Changing a nanobody against a bacterial VRR-NUC domain protein

The target was a bacterial VRR-NUC domain-containing protein: MPRNMPPTDGYPSEHLEQVQLVAMVEAAYPREAAMLFAIPNGGDRNVLVAVKLKKEGVRRGVPDMFLALPRGGWHGLFIEMKRRRGGVVSREQKEYIAALNAAGYRACVCRGCDEAFEAIRNYLK

The starting nanobody, numbered sequentially along its chain, was: QVQLQESGGGLVQAGGSLRLSCAASGNILELLVLGWYRQAPGKEREFVAAIAWSGFSYYADSVKGRFTISRDNAKNTVYLQMNSLKPEDTAVYYCASALRTYWGQGTQVTVSS

Predicted starting complex, target first:
């Protein structure tokens, strides 16, 4: 079974939820989708790549995605993607999200592509 | 590789119904979100509806409440149930991957008044 396939518990991986979100936003908000992008926030496999990325400014706790459009006095929307069930929000992620909200960004945790899409829809209102 | 094939189009009177099908095969990542688009003569292709693997769906305002998108993941098939059809719905309907890299050949829907 490929790593990207839904697990047997019926809940997609965080990766698959993010792929679905990007695809839904591209379909529904094609103009705004150009300003939605993923943020690298950690290497998995190669220690040398992880060290390089850290030296290039990759930070633990930074949310997975950013919508770079100002709305309603906010300077953009950060989204931390999680599985619908079983995903853990680390202390570093909670602290970074709080710091972003304090700095004038909207930042939130979304469990599943539907929560994330709704957050984007509400933000763009 | 992704293949998409639409079926179910035809001629119907205003107020009638049609059900379109999109049979999909290929790379699963490309099939996680599928959408319906339509193009009327002389107009740009426009978004109709999209559905994610999870069942989450979204509709263009012009069809909301009249059209229902659904999918059967075991069959890799997406459906568009079109009710209360209007002459303005006359178009070629296309099934597409959500990034619009892969398209079906289209199926004609003609709504007579």
């Amino acid at each position: 079974m490929p790593r990207n396939m839904p697990p047997t518990d019926g809940y997609p991986s965080e990766h698959l939820e993010q792929v679905q979100l990007v695809a839904m936003v591209e379909a529904a908000y094609p103009r705004e989708a150009a300003m939605l992008f993923a943020i690298p926030n950690g290497g998995d496999r190669n220690v040398l790549v992880a060290v390089k990325l850290k030296k290039e400014g990759v930070r633990r706790g930074v949310p997975d995605m950013f919508l770079a459009l100002p709305r309603g006095g906010w300077h953009g929307l950060f989204i931390e993607m999680k599985r619908r069930r079983g995903g853990v929000v680390s202390r570093e992620q909670k602290e970074y999200i709080a710091a972003l909200n304090a700095a004038g960004y909207r930042a939130c945790v979304c469990r599943g592509c539907d929560e994330a899409f709704e957050a984007i829809r509400n933000y763009l209102k | 590789q992704v293949q998409l094939q639409e079926s179910g189009g035809g001629l119907v009177q205003a107020g009638g119904s049609l059900r379109l099908s999109c049979a999909a095969s290929g790379n699963i990542l490309e099939l996680l979100v599928l959408g319906w688009y339509r193009q009327a003569p002389g107009k740009e292709r426009e978004f109709v509806a999209a559905i994610a693997w999870s069942g989450f769906s979204y509709y263009a305002d012009s069809v909301k409440g009249r059209f229902t998108i659904s999918r059967d993941n075991a069959k890799n098939t997406v459906y568009l149930q079109m009710n209360s059809l209007k002459p303005e719905d006359t178009a070629v309907y296309y099934c597409a991957s959500a990034l619009r890299t892969y398209w079906g050949q289209g199926t004609q829907v003609t709504v007579s008044s």

Every structure and outcome here was computed, so the verdicts reflect predicted interfaces rather than measured affinities.

The first variant put threonine in place of Ser57 in the binder's CDR2, and the calculation disfavored it relative to the starting design. Serine had only grazed the target's Met24, and threonine made no lasting contact. The binder's Leu32 gained contact with target Gln20 while its Ala52 lost it, so the branched side chain may have nudged the loop.

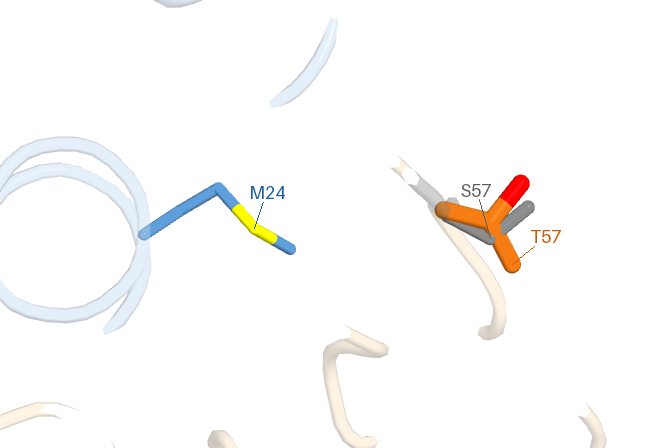
Threonine in place of Ser57 near Met24, with the old side chain gray, the new one orange and target residues blue. The close-ups each come from a single predicted structure, whose polar contacts are dashed; the text goes by what most predictions agree on, which may be fewer bonds.

With leucine in place of Ala98 in CDR3, the modelled interface deteriorated sharply. Alanine had rested against Ala23 on a target helix, whereas the variant could not be placed reliably. Two facing methyl groups allow a very close approach, probably too close to admit leucine.

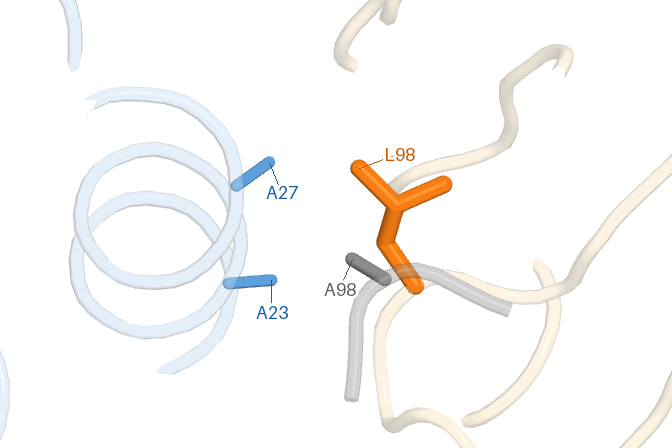
Leucine in place of Ala98, with target Ala23 and Ala27.

Isoleucine in place of Val33 in CDR1 was strongly disfavored. Valine had nestled among the target's Gln20, Ala23 and Met24, and with isoleucine no dependable binding mode emerged. The change added just one carbon, which suggested that valine already filled the available space.

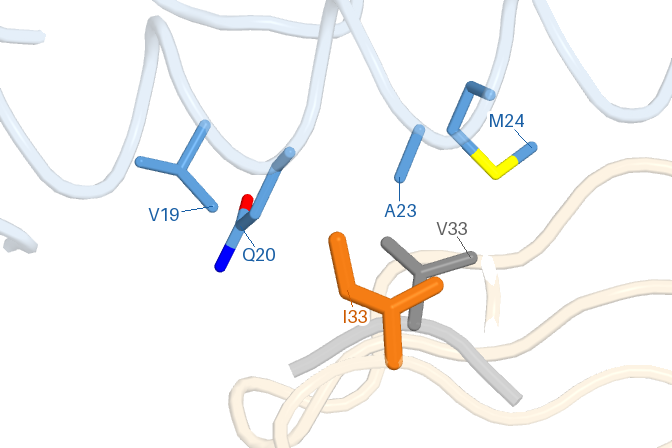
Isoleucine in place of Val33, with target Val19, Gln20, Ala23 and Met24.

Next came aspartate in place of Phe56 in CDR2, which made the modelled interface much worse. The ring had covered the target's Met24, Asp114 and Phe117, and the variant's position was uncertain. Aspartate presumably gave up that nonpolar cover while bringing a negative charge toward Asp114.

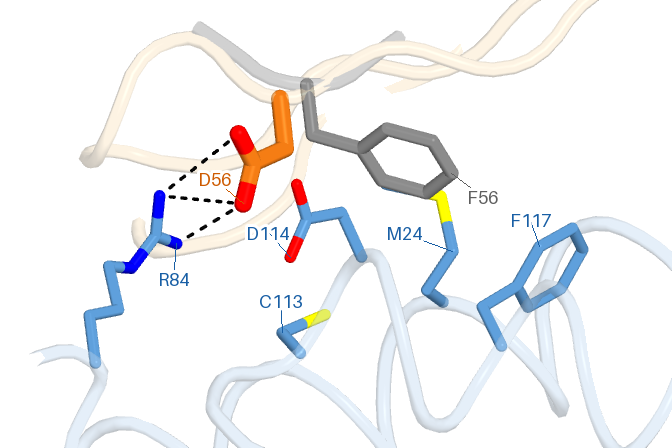
Aspartate in place of Phe56, with target Met24, Asp114 and Phe117.

The calculation heavily disfavored phenylalanine in place of Tyr58, also in CDR2. Tyrosine had lain against the target's Ala28 and Phe117, and removing its hydroxyl left the complex without a trustworthy arrangement. That hydroxyl had shown no hydrogen bond to the target, so the contacts did not explain the loss.

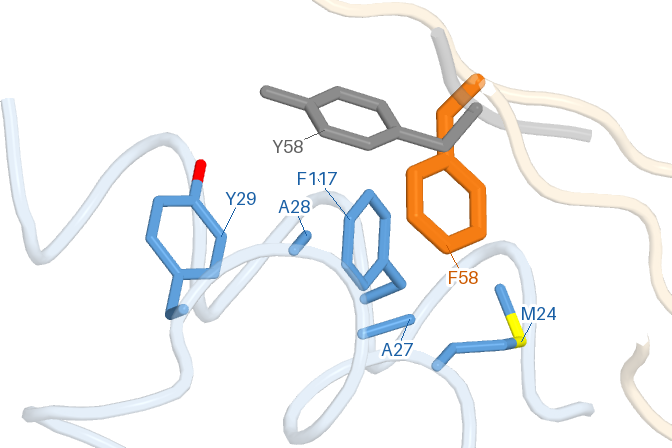
Phenylalanine in place of Tyr58, with target Ala28 and Phe117.

Tyrosine in place of Val33 caused a large deterioration. The snug fit of valine against target Gln20, Ala23 and Met24 gave way to an unreliable model. A site that had not accepted isoleucine most likely had no room for an aromatic ring.

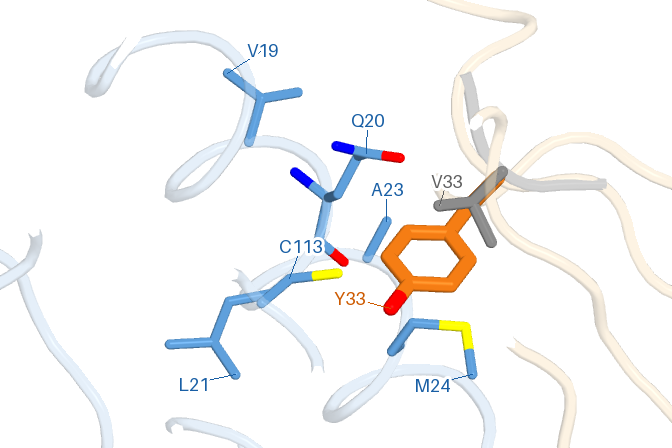
Tyrosine in place of Val33, overlaid on the earlier design's pose, with target Gln20, Ala23 and Met24.

Aspartate in place of Tyr58 was also strongly disfavored by the calculation. Where tyrosine had met the target's Ala28 and Phe117, no credible arrangement remained. A carboxylate is costly to strip of water and probably suited this largely nonpolar patch poorly, even with target Arg121 nearby.

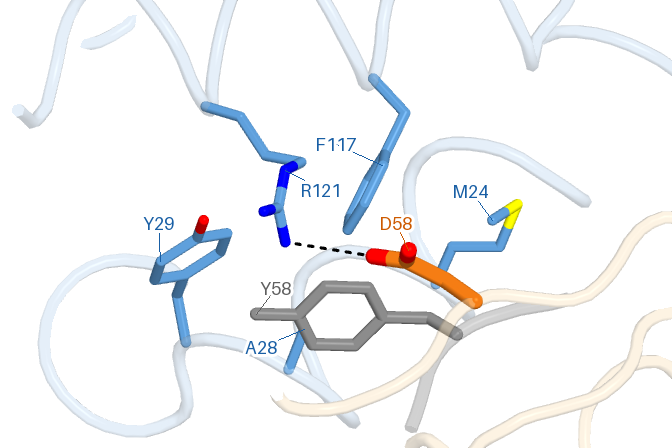
Aspartate in place of Tyr58, with target Ala28, Phe117 and Arg121.

When the change was tyrosine in place of Phe56, the modelled interface deteriorated. The ring kept its contacts with target Met24, Asp114 and Phe117, and the hydroxyl added a hydrogen bond to Glu118. Elsewhere, however, the binder's Ile28 left target Met5, Trp53 left target Pro6, and Arg100 lost its hydrogen bond to the backbone of target Glu26. The new bond apparently did not repay those losses.

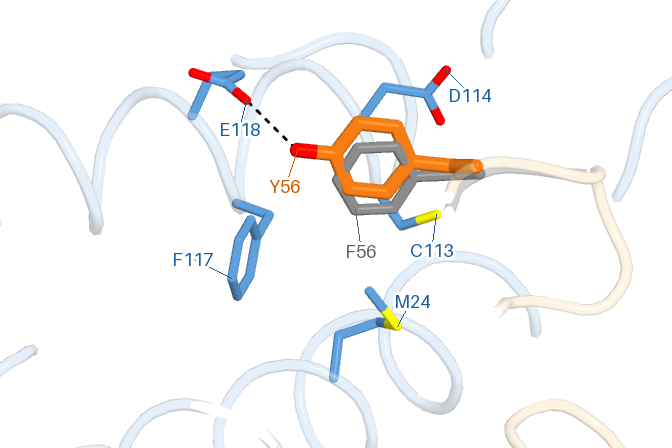
Tyrosine in place of Phe56, with target Met24, Asp114, Phe117 and Glu118.

Tyrosine in place of Ala98 was disfavored by a wide margin. Alanine's close fit with target Ala23 was replaced by a model too uncertain to interpret. As with leucine, the likely cause was bulk that held CDR3 away from the helix.

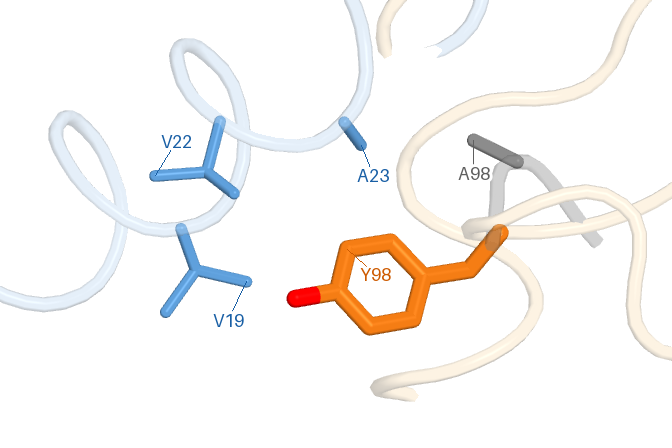
Tyrosine in place of Ala98, with target Val19, Val22 and Ala23.

The calculation disfavored leucine in place of Trp53 in CDR2. The backbone hydrogen bond to target Gln20 survived, but the smaller side chain no longer reached target Pro6. The binder's Ile28 also lost target Met5, although its Tyr58 gained a hydrogen bond to target Tyr29. The broad indole ring seemed better suited to the target's proline-rich N-terminal loop.

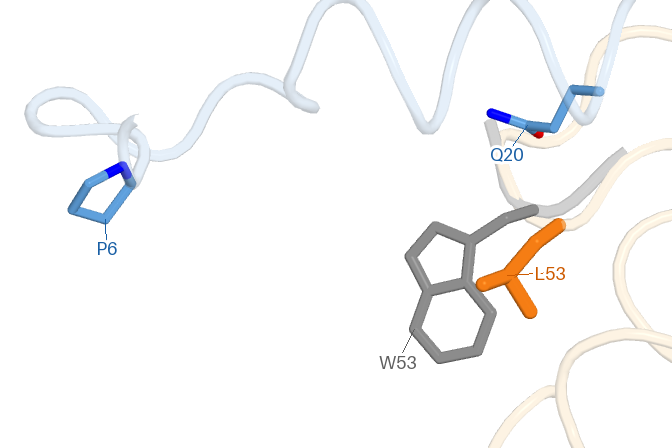
Leucine in place of Trp53, with target Pro6 and Gln20.

With threonine in place of Tyr58, the modelled interface improved, and this variant became the running best. Threonine kept the contact with target Phe117 and exchanged Ala28 for Met24. The binder's Leu32 gained target Gln20 and its Ala52 moved from Gln20 to Met24, while Ser54 lost its backbone hydrogen bond to Gln20 and Ala98 lost target Ala23. A compact, uncharged side chain may have let CDR2 settle around Met24. Threonine also shares with tyrosine a hydroxyl that phenylalanine and aspartate lack, though its role was unproven.

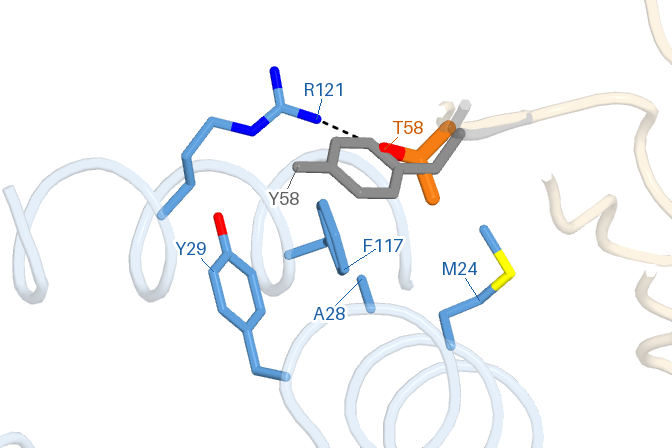
Threonine in place of Tyr58, with target Met24, Ala28 and Phe117.

On this Thr58 background, aspartate in place of Val33 was strongly disfavored. Valine had been enclosed by target Gln20, Ala23 and Met24, and the variant found no convincing placement. Aspartate is close to valine in size, so the probable problem was a buried charge without a partner.

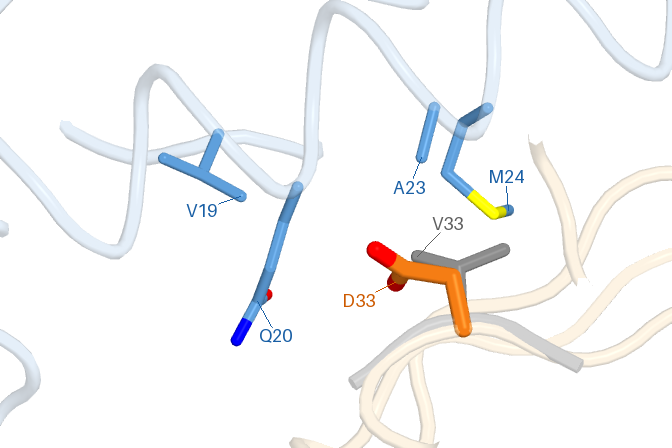
Aspartate in place of Val33, with target Gln20, Ala23 and Met24.

Alanine in place of Val33 made the modelled interface deteriorate relative to the running best. It still touched target Ala23 and Met24 but fell short of Gln20. The binder's Ala98 regained target Ala23, while its Thr58 lost Met24. Underfilling this site appeared less damaging than crowding or charging it.

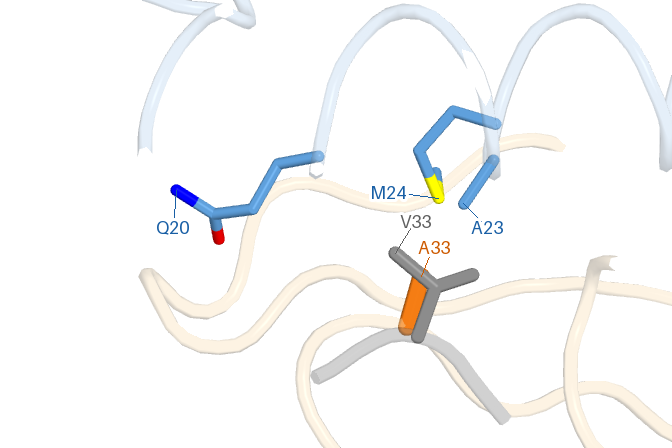
Alanine in place of Val33, with target Gln20, Ala23 and Met24.

Alanine in place of Ile28 in CDR1 left the modelled interface about level, and the change was not kept. In the running best, isoleucine had touched only Pro2 near the target's N-terminus, and alanine had no consistent partner. The binder's Ser54 recovered its backbone hydrogen bond to target Gln20, while its Lys64 came near the similarly charged target Arg121. Isoleucine had apparently contributed little.

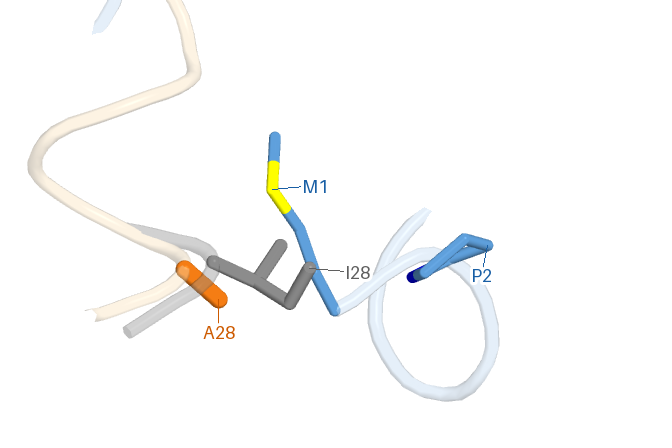
Alanine in place of Ile28, with target Met1 and Pro2.

The modelled interface deteriorated severely with aspartate in place of Trp53. In the running best, tryptophan's only steady contact had been the backbone hydrogen bond to target Gln20, a residue that aspartate merely brushed. A backbone bond can still depend on the side chain, and a small charged one may have unsettled the loop where leucine had not.

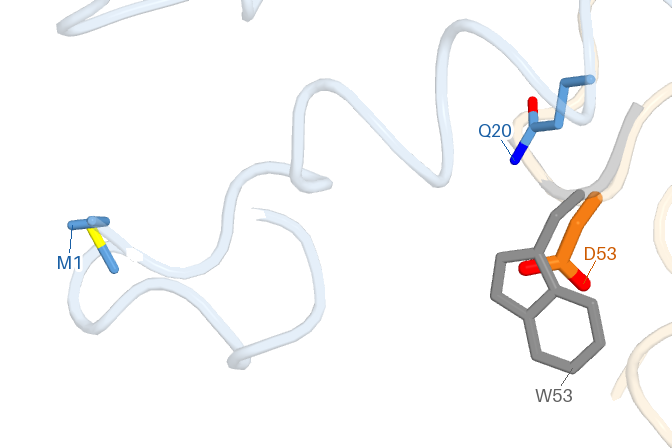
Aspartate in place of Trp53, with target Met1 and Gln20.

Phenylalanine in place of Ile28 was favored by the calculation and joined Thr58 in a new running best. Whereas isoleucine had reached only target Pro2, the ring lay against Asn4, Met5 and Pro6 of the N-terminal loop and Leu16 of the helix. The binder's Ala52 and Ser54 also recovered their contact and backbone hydrogen bond, respectively, with target Gln20. A large, flat side chain plausibly bridged loop and helix.

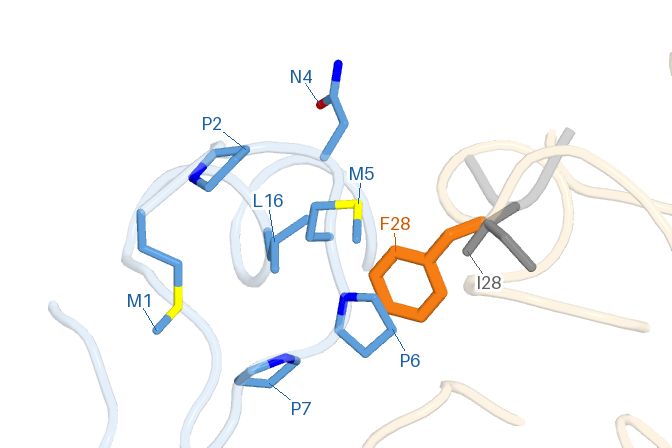
Phenylalanine in place of Ile28, with target Pro2, Asn4, Met5, Pro6 and Leu16.

Against that running best, proline in place of Phe28 was disfavored. Of the ring's target partners, only Asn4 remained. The binder's Leu32 also lost target Val19, and Ala52 and Ser54 let go of target Gln20. Proline probably lacked the reach, and its constrained backbone may have altered CDR1.

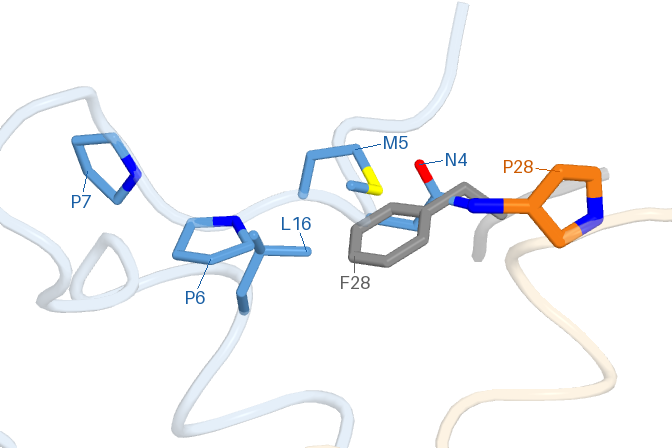
Proline in place of Phe28, with target Asn4, Met5, Pro6 and Leu16.

Threonine in place of Phe28 led to a poorer modelled interface. The contacts with target Asn4, Met5, Pro6 and Leu16 gave way to a glancing touch on Pro2, and the binder shifted on the target. A short polar side chain seemed unable to anchor this edge.

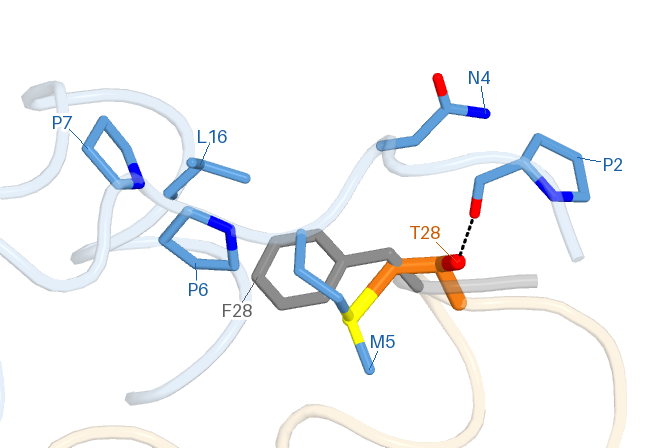
Threonine in place of Phe28, with target Pro2, Asn4, Met5, Pro6 and Leu16.

The calculation disfavored leucine in place of Phe28. Although nonpolar, leucine held none of the ring's partners in the target's loop or helix and found no stable substitute. Together with isoleucine's limited reach, this suggested that the site rewarded the size and shape of a ring beyond hydrophobicity alone.

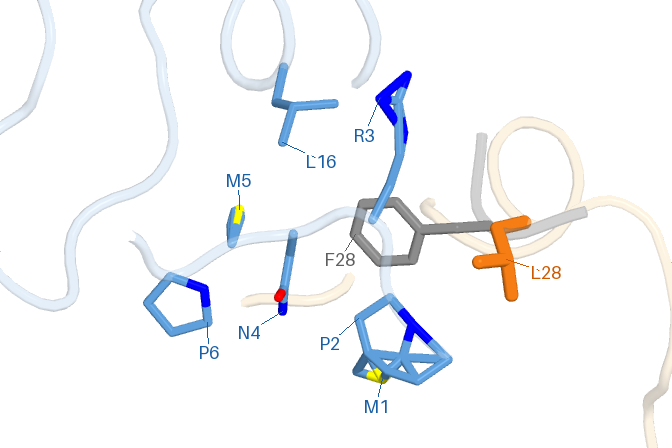
Leucine in place of Phe28, with target Asn4, Met5, Pro6 and Leu16.

The best design overall carried threonine in place of Tyr58 and phenylalanine in place of Ile28. Its interface was confidently predicted, and the calculation strongly favored it over the start. In this model, the binder's Thr58 also hydrogen-bonded to target Arg121, and its Trp53 lay against target Pro7 and Pro12.

Its sequence was: QVQLQESGGGLVQAGGSLRLSCAASGNFLELLVLGWYRQAPGKEREFVAAIAWSGFSTYADSVKGRFTISRDNAKNTVYLQMNSLKPEDTAVYYCASALRTYWGQGTQVTVSS

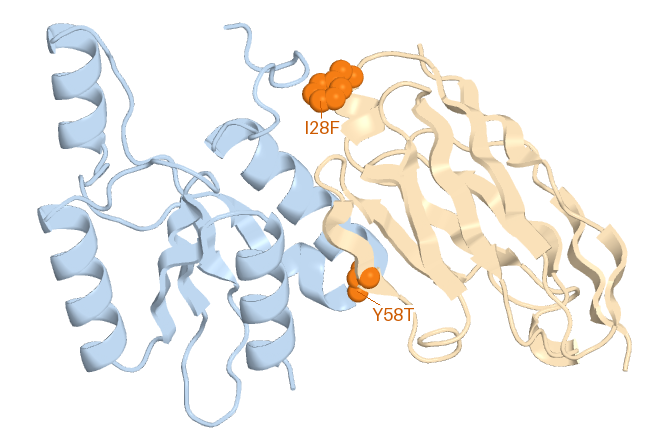
The whole final complex, with the target pale blue, the binder pale orange and the changed side chains, Phe28 and Thr58, as orange spheres.

For this target, the predictions favored a close, mostly nonpolar fit along the helix from Leu16 to Ala28. On the binder, that meant valine at position 33 against target Gln20, Ala23 and Met24, and small alanine at 98. Over target Met24 and Phe117, they favored phenylalanine at binder position 56 and compact, hydroxyl-bearing threonine at 58, with serine retained between them. Toward the target's N-terminal loop they favored large rings, phenylalanine at binder position 28 and tryptophan at 53, with the CDR2 backbone hydrogen-bonded to target Gln20. The binder's Leu29, Leu32, Phe47, Ala50, Ala52 and Leu99 added packing, and its Arg100 formed a salt bridge with target Glu26, though none of these was varied. The predictions argued against extra bulk at binder positions 33 and 98, aspartate at 33, 53, 56 or 58, phenylalanine at 58, smaller replacements for the rings at 28 and 53, and a new hydrogen bond gained at the expense of contacts elsewhere.